# Binding an exposed strand of an Ilyobacter thioesterase superfamily protein

An exposed β-strand offers backbone hydrogen bonds that water can already satisfy. A binder has to replace that water while accommodating the charged, polar and nonpolar side chains on either side. The target, a thioesterase superfamily protein from Ilyobacter, posed this problem at a strand bordered by a helix and a loop.

Target sequence: MFISKYQVRISDINYGGHMGNERALVAFQQARIEWLKTIGLSEISIGEDKGLIQRRANVEYLREISLGDILNIKIYPVEIRGSYFVLSHEVTNQEGVKVLTGNVTLGSFDYSDKKLAKIPNTLKKILEKEKSQNDRV

Starting minibinder, 83 residues: QDEAAGRLRRRAYNVDLGGRLMRVDAVLDLARDTLDVTLTNLATGRSERRVVEVSPNALWVTVYFELEGEFYPVEVDLAYLRQ

In silico complex, binder last:
């Protein structure tokens, strides 16, 4: 399980004064980048000359999110396949209120072959360890 | 066979996504808290179906479809569907 903080800035706010539709995915991506950095990886380099691509996602909005809110973004793997994995996101604000949840499906992508490829072993082992640790309550 | 009058909430509409006319068909199952959404490109007839779990108190959900090599954000107003 990984947790990061994300301060809501003016670029996150839509015309109506609340977090815009696509900005939740940006916040999720930022948390993912920070997590990968802690294990020596990046979205463009996950080992074995592979990178990550986003495939599918779903984002639930539970409360409106306003400028200046501090979001705690918890991420953890919930599904691991040969060439894909799914990260779940649970987001609370500075008052501990759940404001967003979502799932993002990420594929291991071979830039040379321009197609999906097996998740590099190093990342797969980390994902399996994180998933087993998150199954504990 | 159980009939759950009012258990399923449905909405269908056409929407322009990235210059393409699309159809969204959404079914919310209040008993299971699942949202069944199909996105159809009306010009090609191609479609993708997603079934996702939703929180009972979620206001809306955005489901990102991958259809014909492109990504489409589809917003579903859950508060409206629940009434």
């Amino acid at each position: 399980m990984f947790i990061s903080k994300y301060q809501v800035r003016i670029s996150d706010i839509n015309y109506g004064g609340h977090m815009g539709n696509e900005r939740a995915l940006v916040a999720f991506q930022q948390a993912r980048i920070e997590w990968l950095k802690t294990i020596g990886l990046s979205e463009i380099s996950i080992g074995e000359d592979k990178g990550l691509i986003q495939r599918r996602a779903n984002v639930e909005y539970l409360r409106e999110i306003s400028l200046g809110d501090i979001l705690n973004i918890k991420i953890y793997p919930v599904e691991i396949r040969g060439s894909y994995f799914v990260l779940s996101h649970e987001v609370t604000n500075q008052e501990g209120v759940k404001v967003l949840t979502g799932n993002v499906t990420l594929g291991s992508f071979d830039y040379s072959d321009k197609k999906l490829a097996k998740i590099p072993n190093t990342l797969k082992k980390i994902l399996e360890k994180e998933k087993s640790q998150n199954d504990r309550v | 066979q159980d009939e759950a009058a009012g258990r399923l909430r449905r909405r269908a509409y056409n929407v322009d996504l990235g210059g393409r006319l699309m159809r969204v068909d959404a079914v919310l199952d209040l008993a299971r808290d699942t949202l069944d959404v199909t996105l159809t490109n009306l010009a090609t007839g191609r479609s993708e179906r997603r079934v996702v779990e939703v929180s009972p108190n979620a206001l809306w959900v955005t489901v990102y479809f991958e259809l014909e090599g492109e990504f489409y954000p589809v917003e579903v107003d859950l508060a409206y569907l629940r009434q």

All structures and changes in binding described here were computed, and none was measured.

At the start, binder strand 5 made backbone hydrogen bonds with target A57, V59 and Y61, while strand 4 lay against target R56 and N58. The loop connecting these binder strands met target E60.

## 1. L59->W

Predicted affinity was essentially unchanged by L59->W, so the starting sequence remained the working design. Leucine had rested against target L62 and R63. Tryptophan kept the backbone pairing with target Y61 and touched target H18, Y61 and L62, apparently trading one set of contacts for a comparable one.

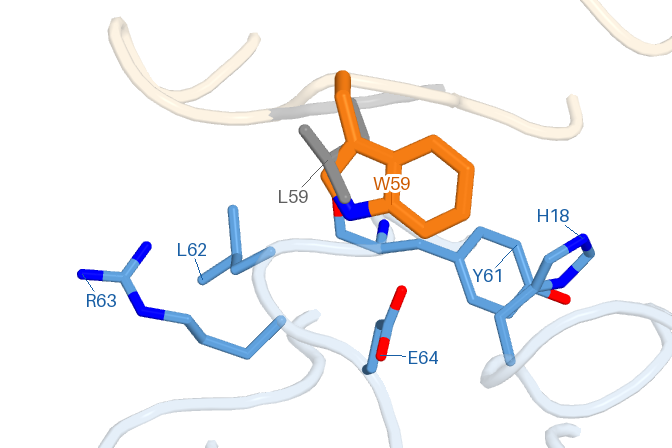
L59->W near target H18, Y61, L62 and R63, with the old side chain gray, the new one orange and target residues blue. Throughout, dashed lines are the polar contacts of just the one model drawn; the text goes by what most predictions agree on, which may be fewer bonds.

## 2. R50->K + L59->E + T62->K + E66->A

This mutant had lower predicted affinity and was dropped. It could not be placed reliably on the target. Alanine removed the carboxylate that had paired with target R55, and charges replaced neutral side chains beside target L62 and N21. Any of these changes, or the lysine near target R56, could have contributed.

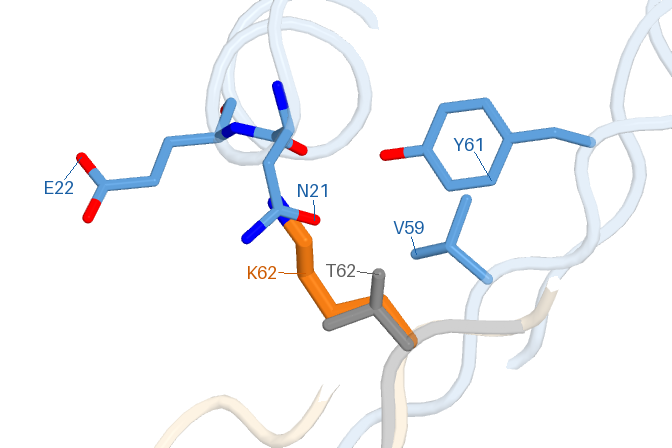
T62->K laid onto the earlier pose, near target N21, E22, V59 and Y61.

## 3. N57->D + V61->I

Predicted affinity was higher, and both edits entered the working design. Binder residue 57 had only grazed target L62, and as aspartate it also brushed target R63, an opposite charge. Isoleucine lay against target E60 as valine had, with an extra carbon available for packing. This mutant alone could not separate the two effects.

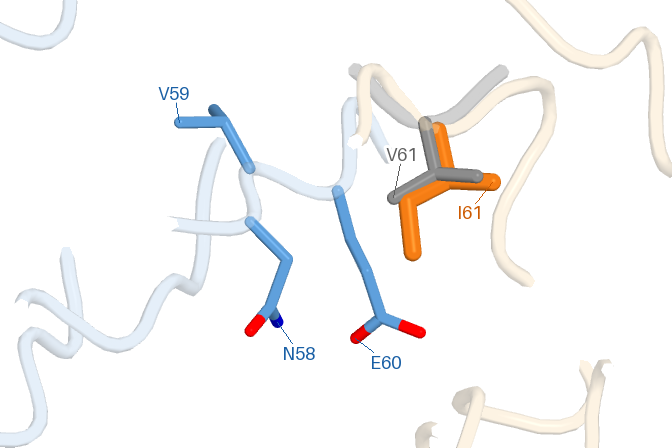
V61->I beside target N58, V59 and E60.

## 4. T62->I

T62->I was predicted to be helpful and was kept. The backbone hydrogen bond to target V59 persisted, and isoleucine added packing against target N21 and Y61, while binder E75 lost contact with that asparagine. A larger, nonpolar side chain probably suited the tyrosine ring better, while retaining the β-branching that favors strands.

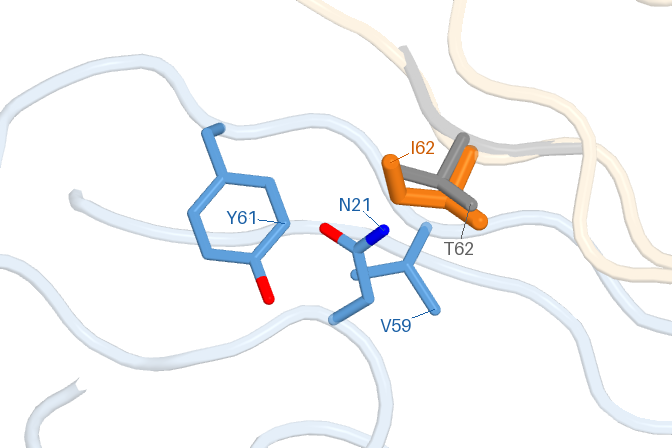
T62->I beside target N21, V59 and Y61.

## 5. I61->V

The reversion I61->V lowered predicted affinity, so isoleucine stayed. Valine still touched target E60 and also met target V59, so the contacts did not explain the loss. The comparison did isolate position 61, suggesting that isoleucine had contributed to the gain in mutant 3.

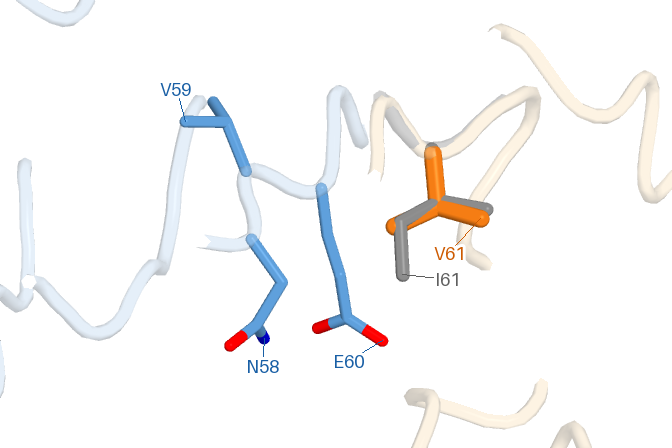
I61->V beside target N58, V59 and E60.

## 6. A58->Y

Predicted affinity was far lower with A58->Y, and the edit was discarded. Alanine in the binder loop had sat against target E60, whereas the mutant gave no dependable binding arrangement. A space that suited a methyl group may have been too tight for an aromatic ring.

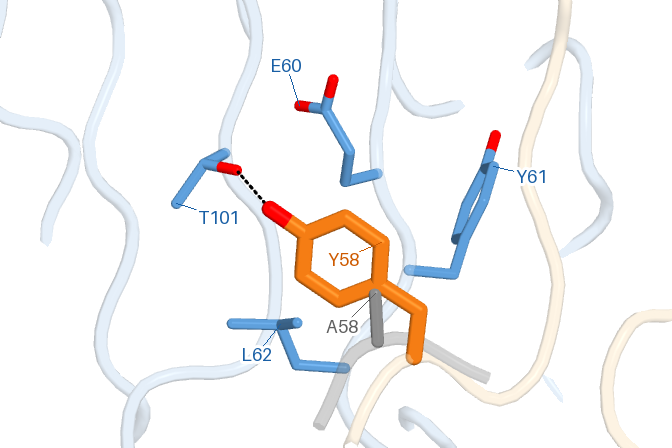
A58->Y near target E60, Y61, L62 and T101.

## 7. W60->V + I61->D

Together these edits were predicted to be very harmful, and neither was kept. Binder W60 had contacted target H18, Y61 and E64, and binder I61 had rested on target E60. The mutant's placement was uncertain. Plausibly, valine gave up broad aromatic packing while aspartate brought a negative charge next to the target glutamate.

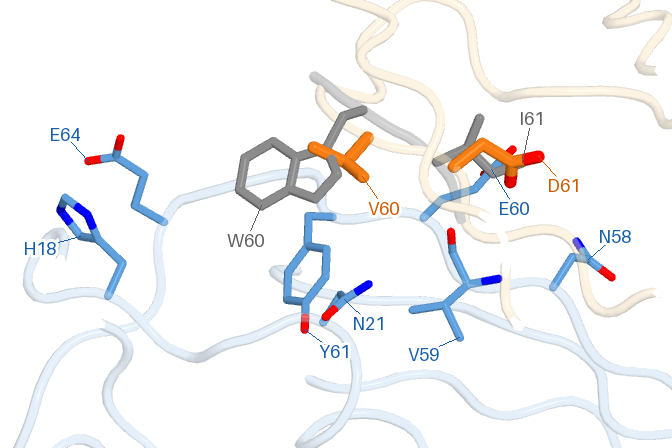
W60->V + I61->D near target H18, E60, Y61 and E64.

## 8. V52->I

V52->I gave higher predicted affinity and joined the working design. Both side chains reached from strand 4 to target N58, and binder V54 now also met target E60. The extra carbon may have filled the space over the asparagine more snugly.

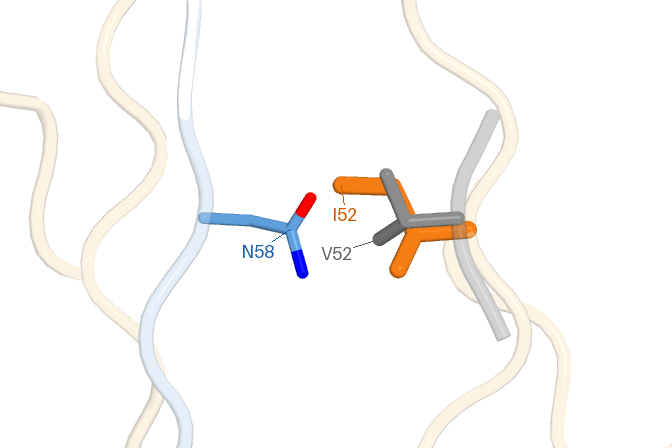
V52->I beside target N58.

## 9. A4->E + A58->T + W60->E + I62->P

This mutant's predicted affinity was far lower, and it was set aside. The modelled binder moved: positions 58, 60 and 62 exchanged their partners around target V59, E60 and Y61 for target M1, F2, I3 and E130. Binder position 4 made no lasting contact in either pose. Proline lacks a backbone NH and may have broken the original strand pairing, although losing the tryptophan could also have mattered.

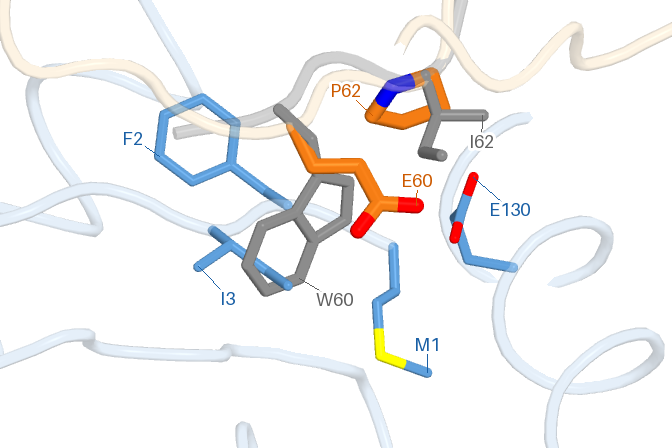
W60->E + I62->P near target M1, F2, I3 and E130, with the old binder laid onto the new pose.

## 10. R50->L + S55->L + Y64->Q + F71->Y

The combination was predicted to be strongly harmful, leaving the working design unchanged. No trustworthy complex emerged. The leucines replaced polar residues that had hydrogen-bonded to target N58 and E60, glutamine removed the ring beside target L25 and A57, and tyrosine added a hydroxyl near target R55. The loss could not be assigned to any one edit.

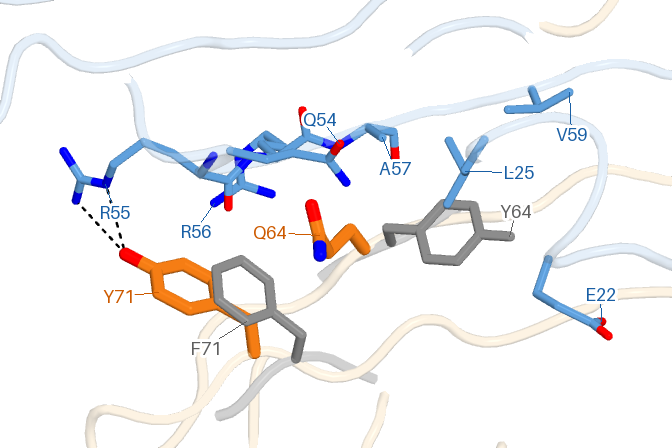
Y64->Q + F71->Y near target L25, R55 and A57.

## 11. F71->L

With F71->L, predicted affinity was higher, and the edit was carried forward. This strand 6 position leaned on target R55 both before and after. Either hydrophobic side chain can cover an arginine's aliphatic stem, and the contacts did not reveal why leucine fared better.

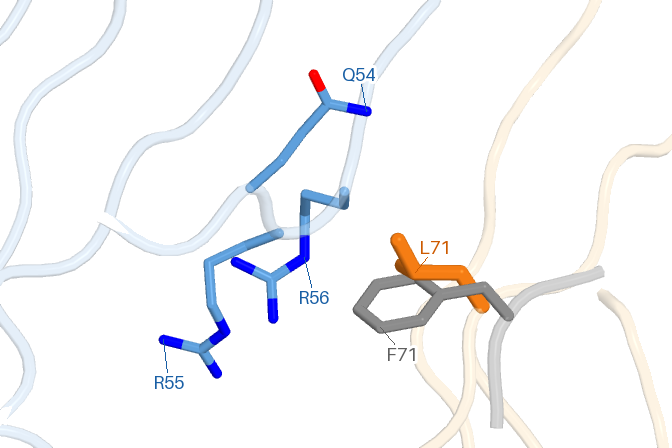
F71->L beside target Q54, R55 and R56.

## 12. I52->Y

I52->Y was predicted to be harmful and was not retained. Tyrosine still touched target N58, but that residue lost its hydrogen bond with binder R50 and its packing with binder I61. The salt bridge from binder E48 to target R56 also disappeared. The ring probably crowded its neighbors, exceeding the modest size increase favored earlier.

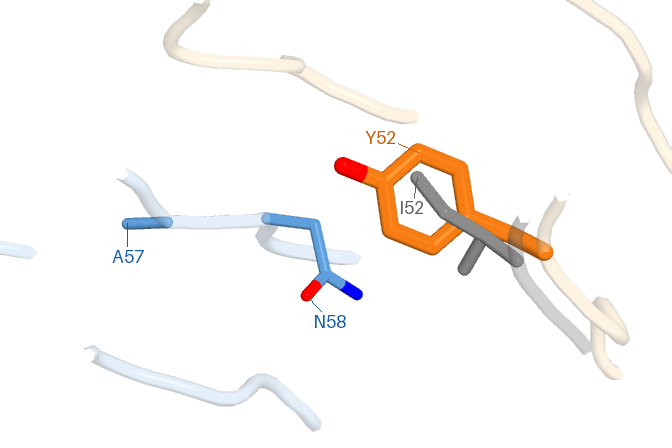
I52->Y beside target A57 and N58.

## 13. W60->Q + I61->V

Predicted affinity was lower for this pair, which was dropped. Glutamine preserved the hydrogen bond to target N21 and the backbone pairing with target Y61, but lost tryptophan's packing on that tyrosine. Valine kept contact with target E60 but not N58. A new salt bridge between binder D57 and target R63 did not compensate. Since I61->V alone had been unfavorable, the glutamine's share remained uncertain.

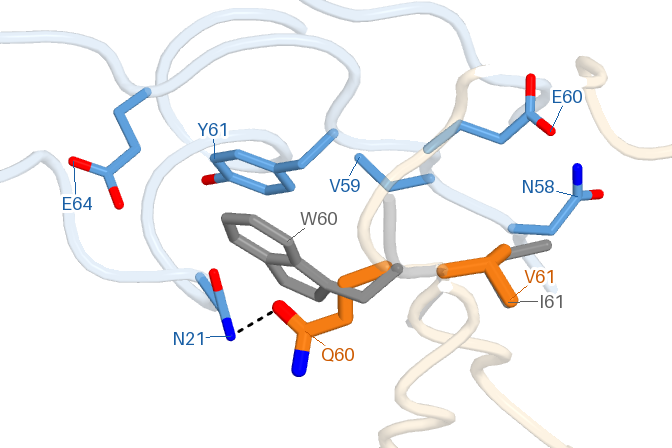
W60->Q + I61->V near target N21, N58, E60 and Y61.

## 14. E53->P + S55->P + L59->Y + L71->F

This mutant had higher predicted affinity and became the working design. Binder P55 traded serine's hydrogen bonds to target E60 for packing against target E60 and L62. Binder Y59 covered target Y61, L62 and R63, where leucine had packed only against L62. Binder D57 and A58 also settled onto target L62, although binder V54 and A58 left target E60 and binder W60 lost its hydrogen bond to target N21.

Binder position 53 still only grazed target E60, and position 71 stayed on target R55. A stiffer loop and better burial of target L62 may have explained the gain, but no edit was isolated. In particular, the return to phenylalanine was not shown to help.

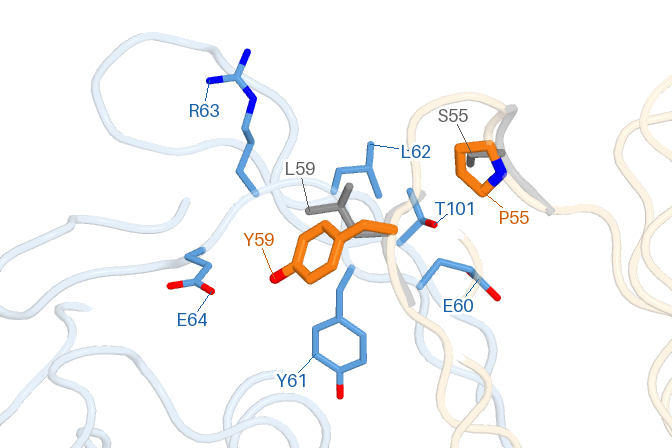
L59->Y + S55->P near target E60, Y61, L62 and R63.

## 15. A58->L

A58->L gave far lower predicted affinity, so alanine remained. It had been tucked against target L62, and with leucine the binder found no convincing placement. Together with the tyrosine result, this suggested that the loop position had little room for either aliphatic or aromatic bulk.

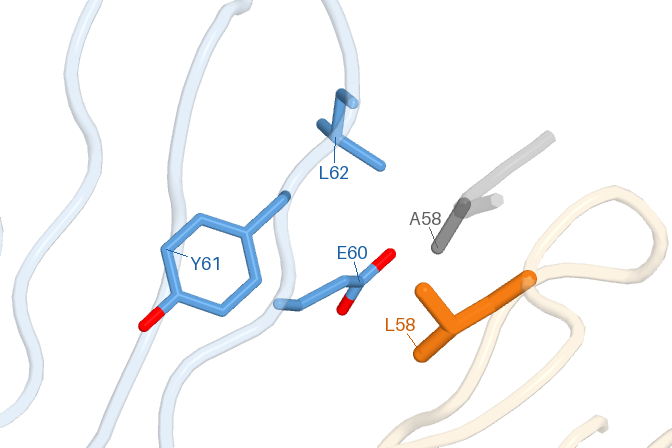
A58->L beside target E60, Y61 and L62.

## 16. I62->F + Y64->W

These edits were predicted to be very harmful and were rejected. Binder I62 had packed against target Y61, and binder Y64 against target L25 and A57, with both contributing backbone hydrogen bonds. The mutant's contacts could not be established. One or both larger side chains may have held the strands too far apart to pair.

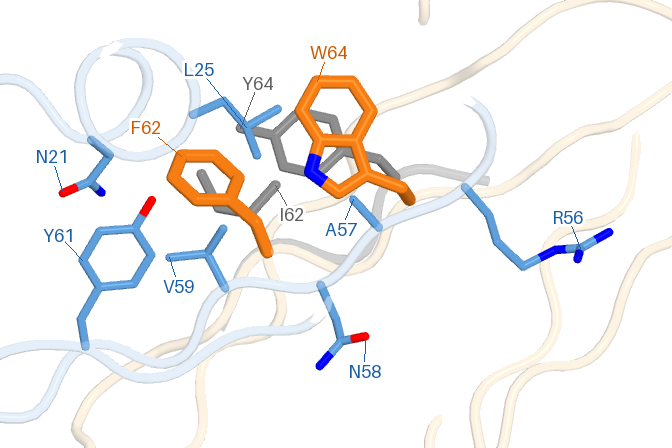
I62->F + Y64->W laid onto the earlier pose, near target L25, A57, V59 and Y61.

## What the predictions favored

Mutant 14 was the best design overall, with a confidently modelled interface and far higher predicted affinity than the start. Its net edits were V52->I + E53->P + S55->P + N57->D + L59->Y + V61->I + T62->I.

Final sequence: QDEAAGRLRRRAYNVDLGGRLMRVDAVLDLARDTLDVTLTNLATGRSERRVIPVPPDAYWIIVYFELEGEFYPVEVDLAYLRQ

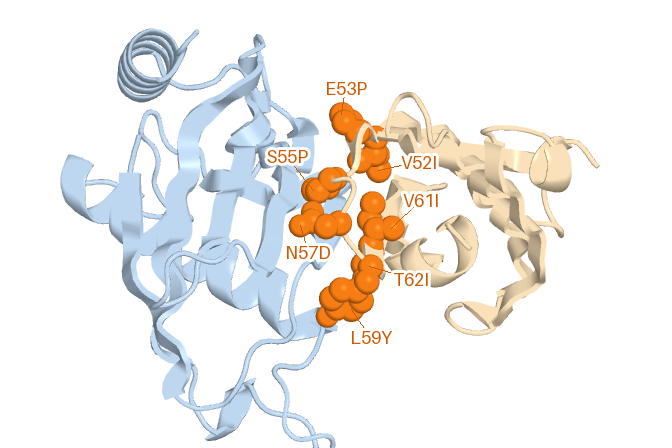
The final complex, with the target pale blue, the binder pale orange and side chains that differ from the start as orange spheres.

The predictions favored a binder strand paired through positions 59, 60, 62 and 64 with target Y61, V59 and A57. The clearest side-chain preference was for isoleucine at binder positions 52, 61 and 62, against target N58, E60 and Y61 respectively. Aromatic W60 and Y64 on the binder covered target Y61 and L25, though neither was edited alone.

Around target L62, the favored binder had a small A58, accompanied by P55 and Y59, which were supported only as part of a group. At the other end, binder E48 and E66 supplied negative charges for target R56 and R55, and binder R50 hydrogen-bonded to target N58. Binder position 71 provided hydrophobic packing on target R55, with leucine preferred in the only direct comparison.

The predictions argued against bulk at binder position 58 and tyrosine at 52. On the less specific evidence of combined edits, they also disfavored charge at 61 or 62, proline at 62, removing the rings at 60 or 64, and enlarging 62 and 64 together.